# Fitting a minibinder to an FAD-binding domain

How do you grip a surface that mixes charged side chains, aromatic rings and exposed loop backbone? Each asks for a different partner, and covering a polar group without replacing its hydrogen bonds to water carries a cost. That is the problem posed by this site on an FAD-binding FR-type domain-containing protein from Gammaproteobacteria.

The target sequence: MAQRNPFHLFDVSVRQRIELSPSMLRFVFAGESLAQARSFGPDQRIKIFFPNDAGELSVPRGEDWYARYRDQHPAQRAPMRTYTVRALRPQAAELDVDFVAHGDTGPASRWALQARPGDRVVLMAPHASQDDSGGVEWRPPADVRDVLLIADETALPAVAGILESLAAQPQPPKVRAYIEVPLRADAVDLHGPPDLRIHWLPRAERRDTDAADYGARLIEAIRAAQLAPAQTRTDAAEAELSEIDIDREILWEQAAVTASGFYAWIAGEAGAVMAIRRHLVGERGFAKSAISFMGYWRKGRVLE

The starting minibinder, 73 residues long: SNDEVVEATIEKMRKAAEKGRELEIYLEYNEDVMERLKKVLSNVEDNLSRDMTEVVEGTFEGVPIKVTFMAPF

A model of the two together, with the target as the first chain:
């Protein structure tokens, strides 16, 4: 049911900046307006607008604000990036976001490295008045028994939230997770359901050691893994895996709700996710309808 | 290139139209690509940020087309 634009702008400031691991930061954002924010799932996406190079945080307001934002001169426009709601506490007017700490990349990464309590940003997030917002790909069947999670560090905040949501269920499913991270020290404890196994896959043991290629540890681990039993497939029905050219389009396929008892949520670098998609569906016979595949980003992007 | 993205997308639209099947495709946000695809579609609706993405809907040779432009992560 669509009524109005489901997203709202929230003026917030940094309450706390927490170093979770060598590659991961947590920001606790605060603002009274967050009492009216809402999250529709553990992988809920939002936008954050950061100060521009001049230190200005100019985000238009009102009914047609987004069109006016797009019309701003690029040098004046507040940079905007997509993040996962890691936690939302409306009663405390707090919203947590985890950032991957990238050294000298982009304005969001530079902001995250320098930000201090009191620094301001604008969030675009769902409002409490809404029934559904979009921006959520985690939609398992109610009777799911087996869950597979595959992620890199860009999707780790969503995986952490998913595990917490499953832990809260009266009869949680069996969960197996494969998570590629930059460093061994990034493999921090996560809270999850009792039948959980996490395969941490660091690209490097320490910052100054040789690192695996991005996605390589995930691909190798999944090819070797003993996963849920493959479903029987018919030649015609299961042979049609749509071609996606990740140089020209984004891999984004949400599972259809089925009664198979199995559900997988897979997100990260597009090349790795594509290779895993080909393996699971094309080679292992998993039903594509039971799996969500999301290319959150693409390494070595993109021809002009 | 933007040309390659536009041309590949139009080809997918053409194939969908031949089969009488609607098409949904996801692209990285790019204003030039978006504006060029709007010119190819009939009955265009440009939905602003409803689900934190730019969505362009329209018709190509009688079939519904939906293009979602993903904002950067």
């Amino acid at each position: 049911m669509a009524q109005r634009n489901p997203f709202h702008l929230f003026d917030v400031s940094v309450r706390q900046r927490i170093e979770l691991s060598p590659s991961m930061l947590r920001f606790v954002f605060a603002g009274e307006s967050l009492a009216q924010a809402r999250s529709f799932g553990p992988d809920q996406r939002i936008k954050i607008f950061f100060p521009n190079d001049a230190g200005e945080l100019s985000v238009p307001r009102g009914e047609d604000w987004y069109a006016r934002y797009r019309d701003q001169h690029p040098a004046q426009r507040a940079p905007m990036r997509t993040y996962t709601v890691r936690a939302l506490r409306p009663q405390a007017a707090e919203l947590d976001v985890d950032f991957v700490a990238h050294g000298d990349t982009g304005p969001a990464s530079r902001w995250a490295l320098q930000a201090r309590p009191g620094d301001r940003v604008v969030l675009m997030a769902p409002h409490a008045s809404q029934d559904d917002s979009g921006g959520v790909e985690w939609r398992p069947p109610a009777d799911v028994r087996d869950v597979l999670l595959i992620a890199d560090e860009t999707a780790l905040p969503a995986v952490a939230g998913i595990l917490e949501s499953l832990a809260a269920q009266p009869q949680p499913p069996k969960v197996r997770a494969y998570i590629e991270v930059p460093l061994r020290a990034d493999a921090v404890d996560l809270h999850g359901p009792p039948d959980l196994r996490i395969h941490w896959l660091p690209r490097a043991e320490r910052r100054d050691t040789d690192a695996a290629d991005y996605g390589a540890r995930l691909i190798e681990a999944i090819r070797a893994a003993q996963l849920a039993p493959a479903q029987t497939r018919t030649d015609a029905a299961e042979a049609e895996l749509s071609e996606i050219d990740i140089d020209r389009e984004i891999l984004w396929e949400q599972a259809a709700v089925t009664a198979s008892g199995f559900y997988a949520w897979i997100a990260g670098e597009a090349g790795a996710v594509m290779a895993i998609r080909r393996h699971l569906v094309g080679e292992r016979g998993f039903a594509k309808s039971a799996i969500s595949f999301m290319g959150y980003w693409r390494k070595g992007r993109v021809l002009e | 290139s933007n040309d390659e993205v536009v041309e590949a997308t139009i080809e997918k639209m053409r194939k969908a139209a031949e089969k009488g099947r609607e098409l949904e495709i996801y692209l990285e946000y790019n204003e030039d690509v978006m504006e060029r695809l709007k010119k190819v579609l009939s009955n265009v609706e440009d939905n602003l940020s409803r689900d934190m993405t730019e969505v362009v809907e329209g018709t190509f040779e009688g079939v519904p087309i939906k293009v979602t432009f993903m904002a950067p992560f």

Every structure here, and every verdict on binding, comes from computation rather than experiment. Each step alters the parent sequence, meaning the best design so far.

## The binder's N-terminus and first helix

Would S1Y make the complex more or less stable? It is predicted to be about equally stable. The binder's Ser1 has no steady contact, whereas tyrosine rests against the target's Leu303, apparently to little benefit at the chain's end. Serine stays.

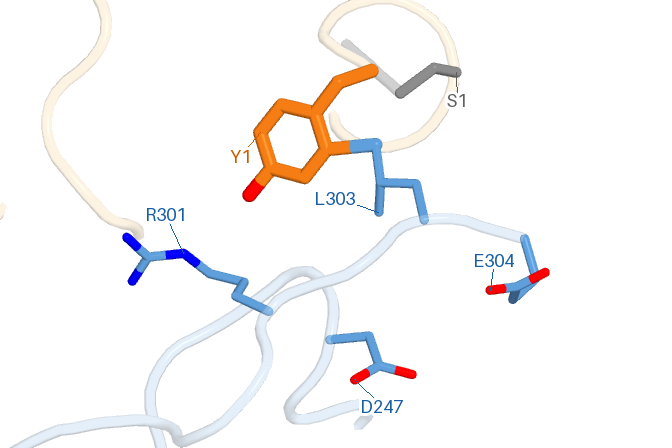
S1Y near the target's Arg301, Leu303 and Glu304, with the old side chain gray, the new one orange and target residues blue. The close-ups each come from a single predicted structure, whose polar contacts are dashed; the text counts only contacts that most of the models share.

How does E4P compare with the parent sequence? It probably matches it. Proline in this helix still touches the target's Arg248 but gives up glutamate's salt bridge to it, suggesting that this charge pair is dispensable. Glutamate stays.

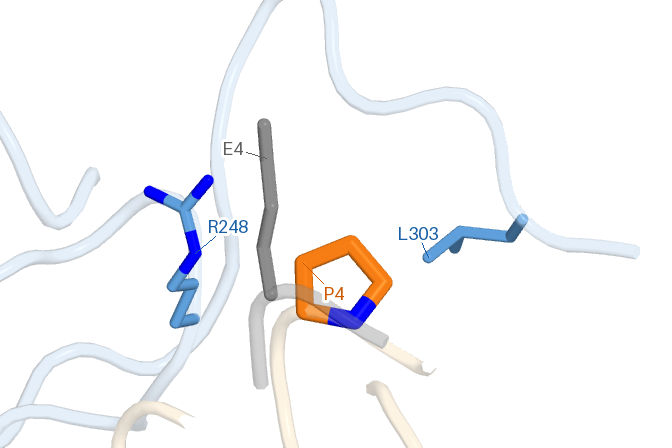
E4P with the target's Arg248 and Leu303.

## The central strands and the C-terminal tip

Does S49H increase or decrease binding? Predicted binding is essentially unchanged. The binder's Ser49, in strand 2, only grazes the target's Asn5 and Phe7, and histidine finds no steady partner. The substitution is not kept.

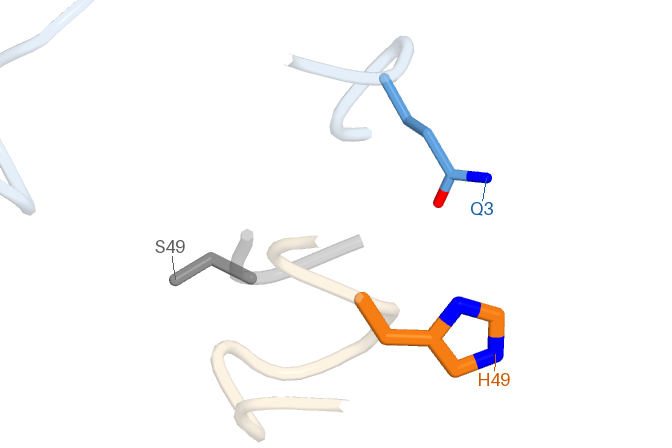
S49H near the target's Gln3, with the old binder overlaid on the new pose.

Is D46E+L48M+F73H a favourable change? Yes, the predicted gain is large, and this becomes the parent sequence. In strand 2, binder position 46 remains out of contact and methionine replaces leucine against the target's Tyr66. At the tip, histidine loses phenylalanine's contact with the target's Arg45, keeps Thr82, Trp252 and Tyr296, and hydrogen-bonds to the Tyr296 backbone. The binder's Ser49 and Arg50 also gain backbone hydrogen bonds. No single substitution can take the credit.

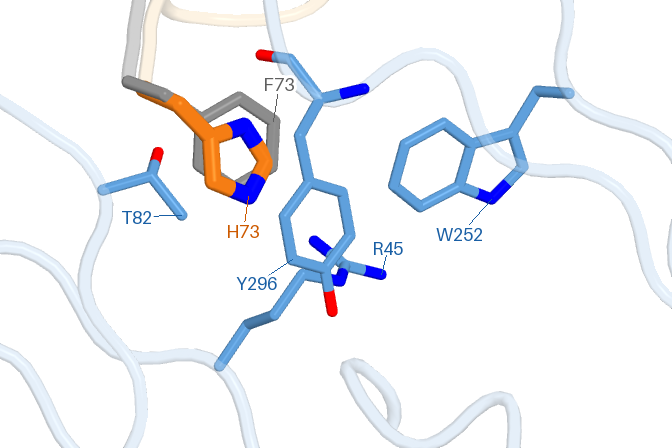
F73H among the target's Arg45, Thr82, Trp252 and Tyr296.

Does T53N tend to improve or spoil binding? The prediction is an improvement, and it is carried forward. Threonine in strand 3 merely brushes the target's Lys47, while asparagine hydrogen-bonds to it. The amide oxygen is probably well placed to accept a bond from lysine.

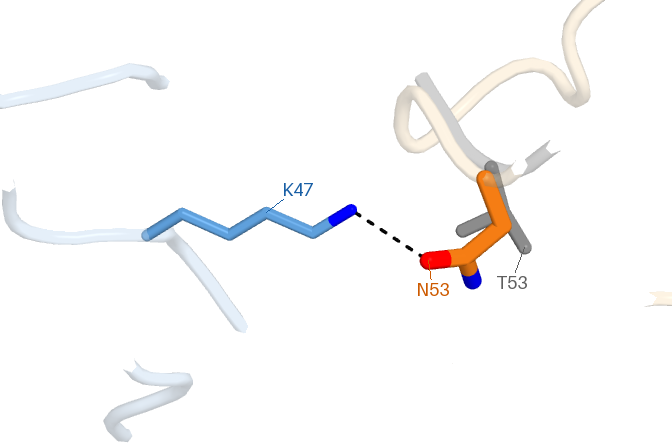
T53N beside the target's Lys47.

Would E28F+R50Y+M52V leave the complex more or less stable? Much less stable in the model, and the pose shifts. Phenylalanine in strand 1 gains packing against the target's Ile250. However, tyrosine trades the binder's Arg50 hydrogen bonds to the target's Asp132, Ser133 and Gly134 for packing, and the shorter valine loses Asn5, Phe7 and Trp65. Any of these could contribute, and the parent sequence stands.

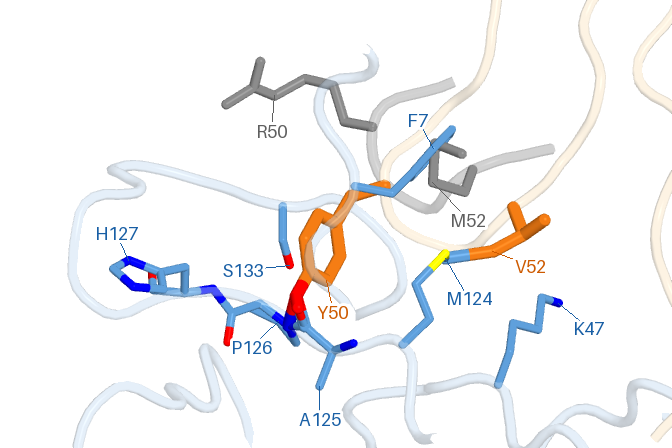
R50Y and M52V with the target's Phe7, Lys47, Met124, Pro126 and Ser133.

How does D51N+M52L+H73R measure up? It probably falls far below the parent sequence and is dropped. Neutralising the binder's loop residue Asp51 removes a salt bridge to the target's Arg45. Leucine loses methionine's contacts with the target's Asn5, Lys47 and Tyr66. Arginine at the tip gains a hydrogen bond to the target's Thr84 but loses Trp252 and the Tyr296 backbone bond. The blame cannot be divided.

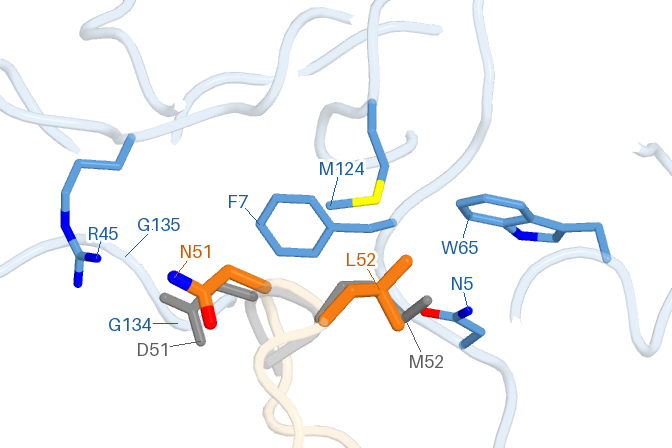
M52L and D51N with the target's Phe7, Arg45, Trp65, Met124 and Gly134.

What does N53Q do to binding? Predicted binding decreases, so asparagine stays. Glutamine offers the same amide one carbon farther out, yet loses the hydrogen bond and only skims the target's Lys47 and Arg45. Reach seems to matter as much as the functional group.

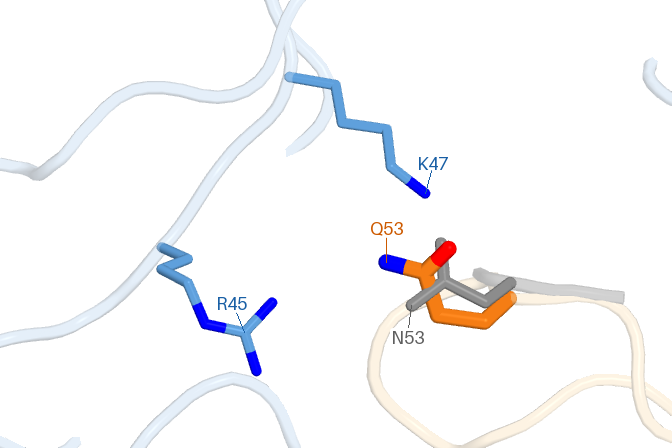
N53Q with the target's Arg45 and Lys47.

## Around the target's Ile250, Trp252, Tyr66 and Arg70

Is K12P+E28D+A71S favourable? No, it is predicted to be strongly unfavourable and is discarded. Aspartate pairs with the target's Arg298 and serine hydrogen-bonds to its Lys47. Proline, though, erases the binder's Lys12 salt bridge to the target's Glu249 and its bond to the Glu243 backbone, and may distort the first helix. The pose shifts, and the binder's Tyr26 loses its backbone pairing with the target's Ile250. No substitution is isolated here.

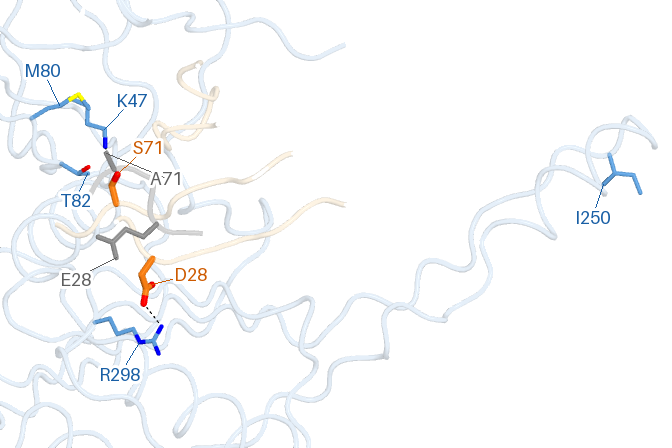
E28D and A71S with the target's Lys47, Met80, Thr82, Ile250 and Arg298.

Does Y29L help or hurt? It is expected to hurt badly, so tyrosine remains. Both side chains lie against the target's Arg70 from a binder loop, so the local contacts do not explain the drop. An aromatic face may suit arginine's flat, charged group better.

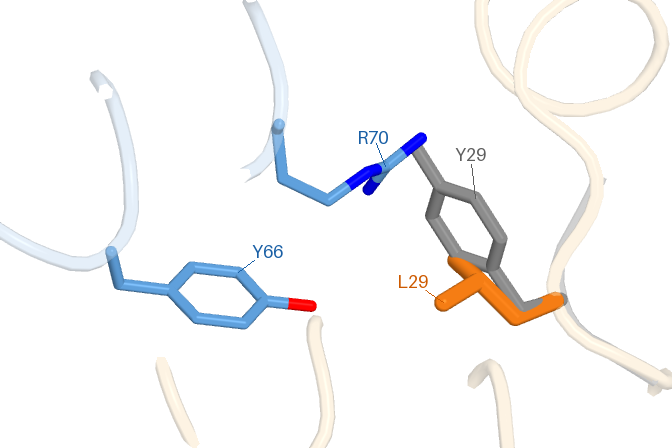
Y29L near the target's Tyr66 and Arg70.

Would the complex be more or less stable with E54G? The model makes it far less stable, and glutamate is retained. The binder's Glu54 lies against the target's Tyr66 and forms a salt bridge with Arg70. Glycine loses the bridge and nearly all the packing, and the pose moves. Its flexibility may also loosen strand 3.

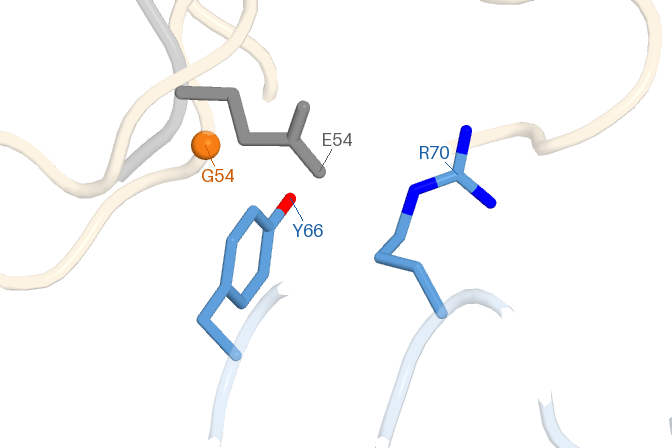
E54G with the target's Tyr66 and Arg70.

How does M70I fare against the parent sequence? It probably does far worse and is set aside. Methionine in strand 4 touches both Ile250 and Trp252 of the target, while isoleucine touches only Ile250. A long, unbranched chain seems necessary to reach the ring.

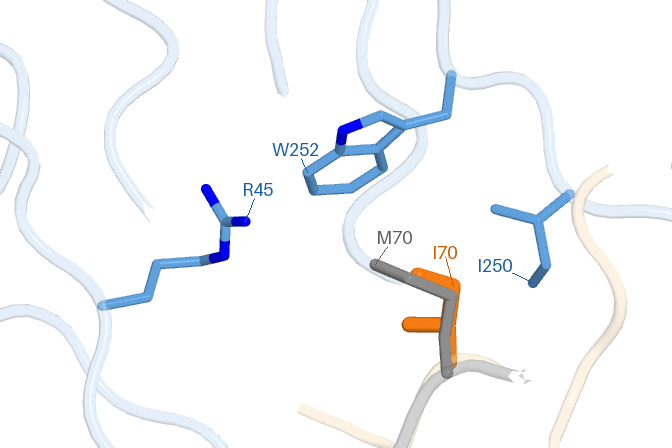
M70I with the target's Arg45, Ile250 and Trp252.

## The loops facing the target's Thr82 and Asp132

Does H73S raise or lower binding? Neither, by prediction, so histidine stays. Serine gives up packing against the target's Thr82, Trp252 and Tyr296 but preserves the hydrogen bond to the Tyr296 backbone. That bond may matter more than the ring.

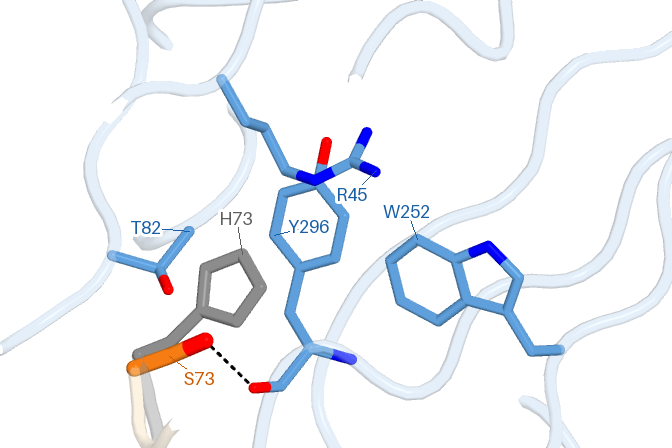
H73S among the target's Arg45, Thr82, Trp252 and Tyr296.

Is A71V a favourable substitution? Yes, it is predicted to be, and it joins the parent sequence. Alanine in the binder's last loop contacts only the target's Lys47. Valine also reaches Met80 and Arg81, and its backbone hydrogen-bonds to Thr82. It probably fills space that alanine leaves empty.

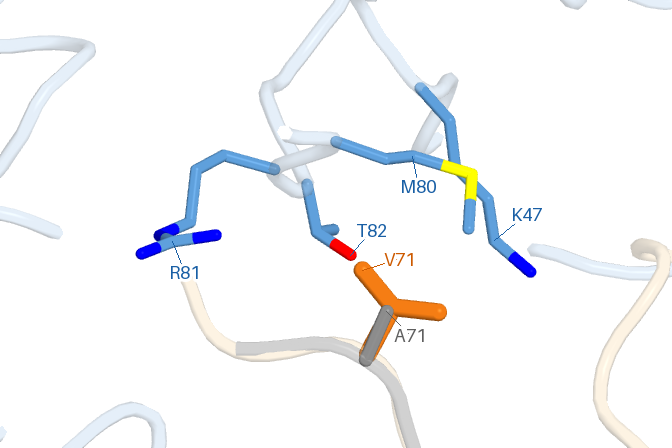
A71V with the target's Lys47, Met80, Arg81 and Thr82.

Does V71L improve or spoil binding? It is predicted to spoil it, so valine stays. Leucine keeps the target's Lys47, Met80 and Thr82 but loses Arg81, and the binder's Pro72 loses its backbone pairing with Thr82. The space appears to suit a compact side chain.

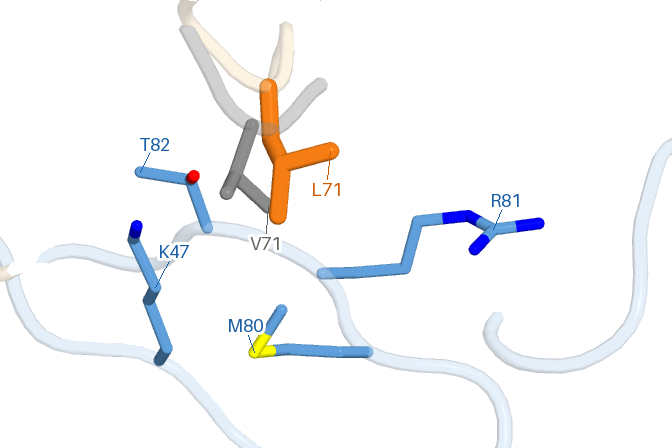
V71L with the target's Lys47, Met80, Arg81 and Thr82.

Would R50M stabilise or destabilise the complex? The computed stability falls sharply, and arginine is kept. The binder's Arg50 now forms a salt bridge with the target's Asp132 and backbone hydrogen bonds with Ser133 and Gly134. Methionine packs against the target's Pro6 and Ser133 but makes none of these bonds. The charged tip may anchor the whole loop.

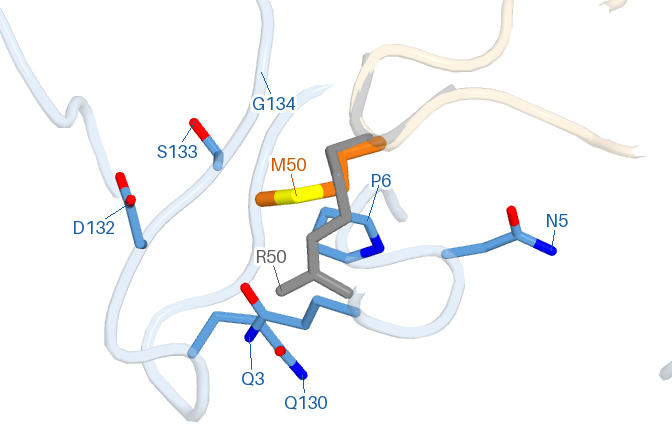
R50M with the target's Pro6, Asp132, Ser133 and Gly134.

## The binder's strands and last loop

How does Y26F+E54A+P72S compare with the parent sequence? It probably underperforms and is not adopted. Phenylalanine preserves tyrosine's contacts with the target's Ile250 and Trp252. Serine swaps proline's backbone pairing with the target's Thr82 for contacts with Arg81 and Trp297. Alanine loses glutamate's bonds to the target's Tyr66 and Arg70, a plausible cause given E54G, though not isolated here.

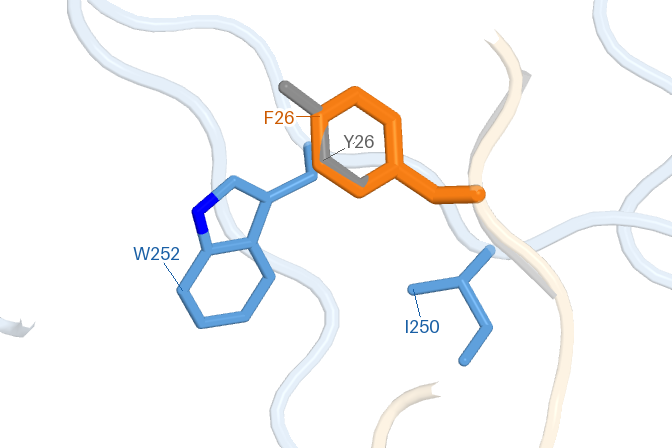
Y26F against the target's Ile250 and Trp252.

## What this target asks for

The best design carries D46E+L48M+T53N+A71V+F73H and is predicted to bind far better than the starting one, with a confidently modelled interface.

Its sequence: SNDEVVEATIEKMRKAAEKGRELEIYLEYNEDVMERLKKVLSNVEENMSRDMNEVVEGTFEGVPIKVTFMVPH

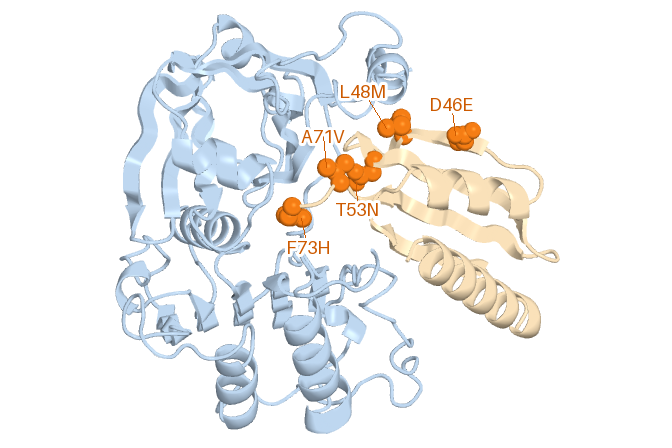
The final complex, with the target pale blue, the binder pale orange and side chains that differ from the start as orange spheres.

The predictions favour well-placed polar partners: the binder's Arg50 for the target's Asp132 loop, Asn53 for Lys47, and Glu54 for Tyr66 and Arg70. At binder position 73, either histidine or serine can bond to the target's Tyr296 backbone.

For packing, they favour tyrosine at binder position 29 against the target's Arg70, methionine at 70 against Ile250 and Trp252, and valine at 71 beside Met80 and Arg81. The binder's Lys12, Asp51 and Met52 also look worth keeping, though they change only in combinations. Binder positions 1, 4 and 49 tolerate the substitutions tried.

Avoid stripping the charge from binder position 50 or 54, and avoid assuming that similar side chains are interchangeable. Glutamine at 53, isoleucine at 70 and leucine at 71 all look conservative, yet each is predicted to weaken binding.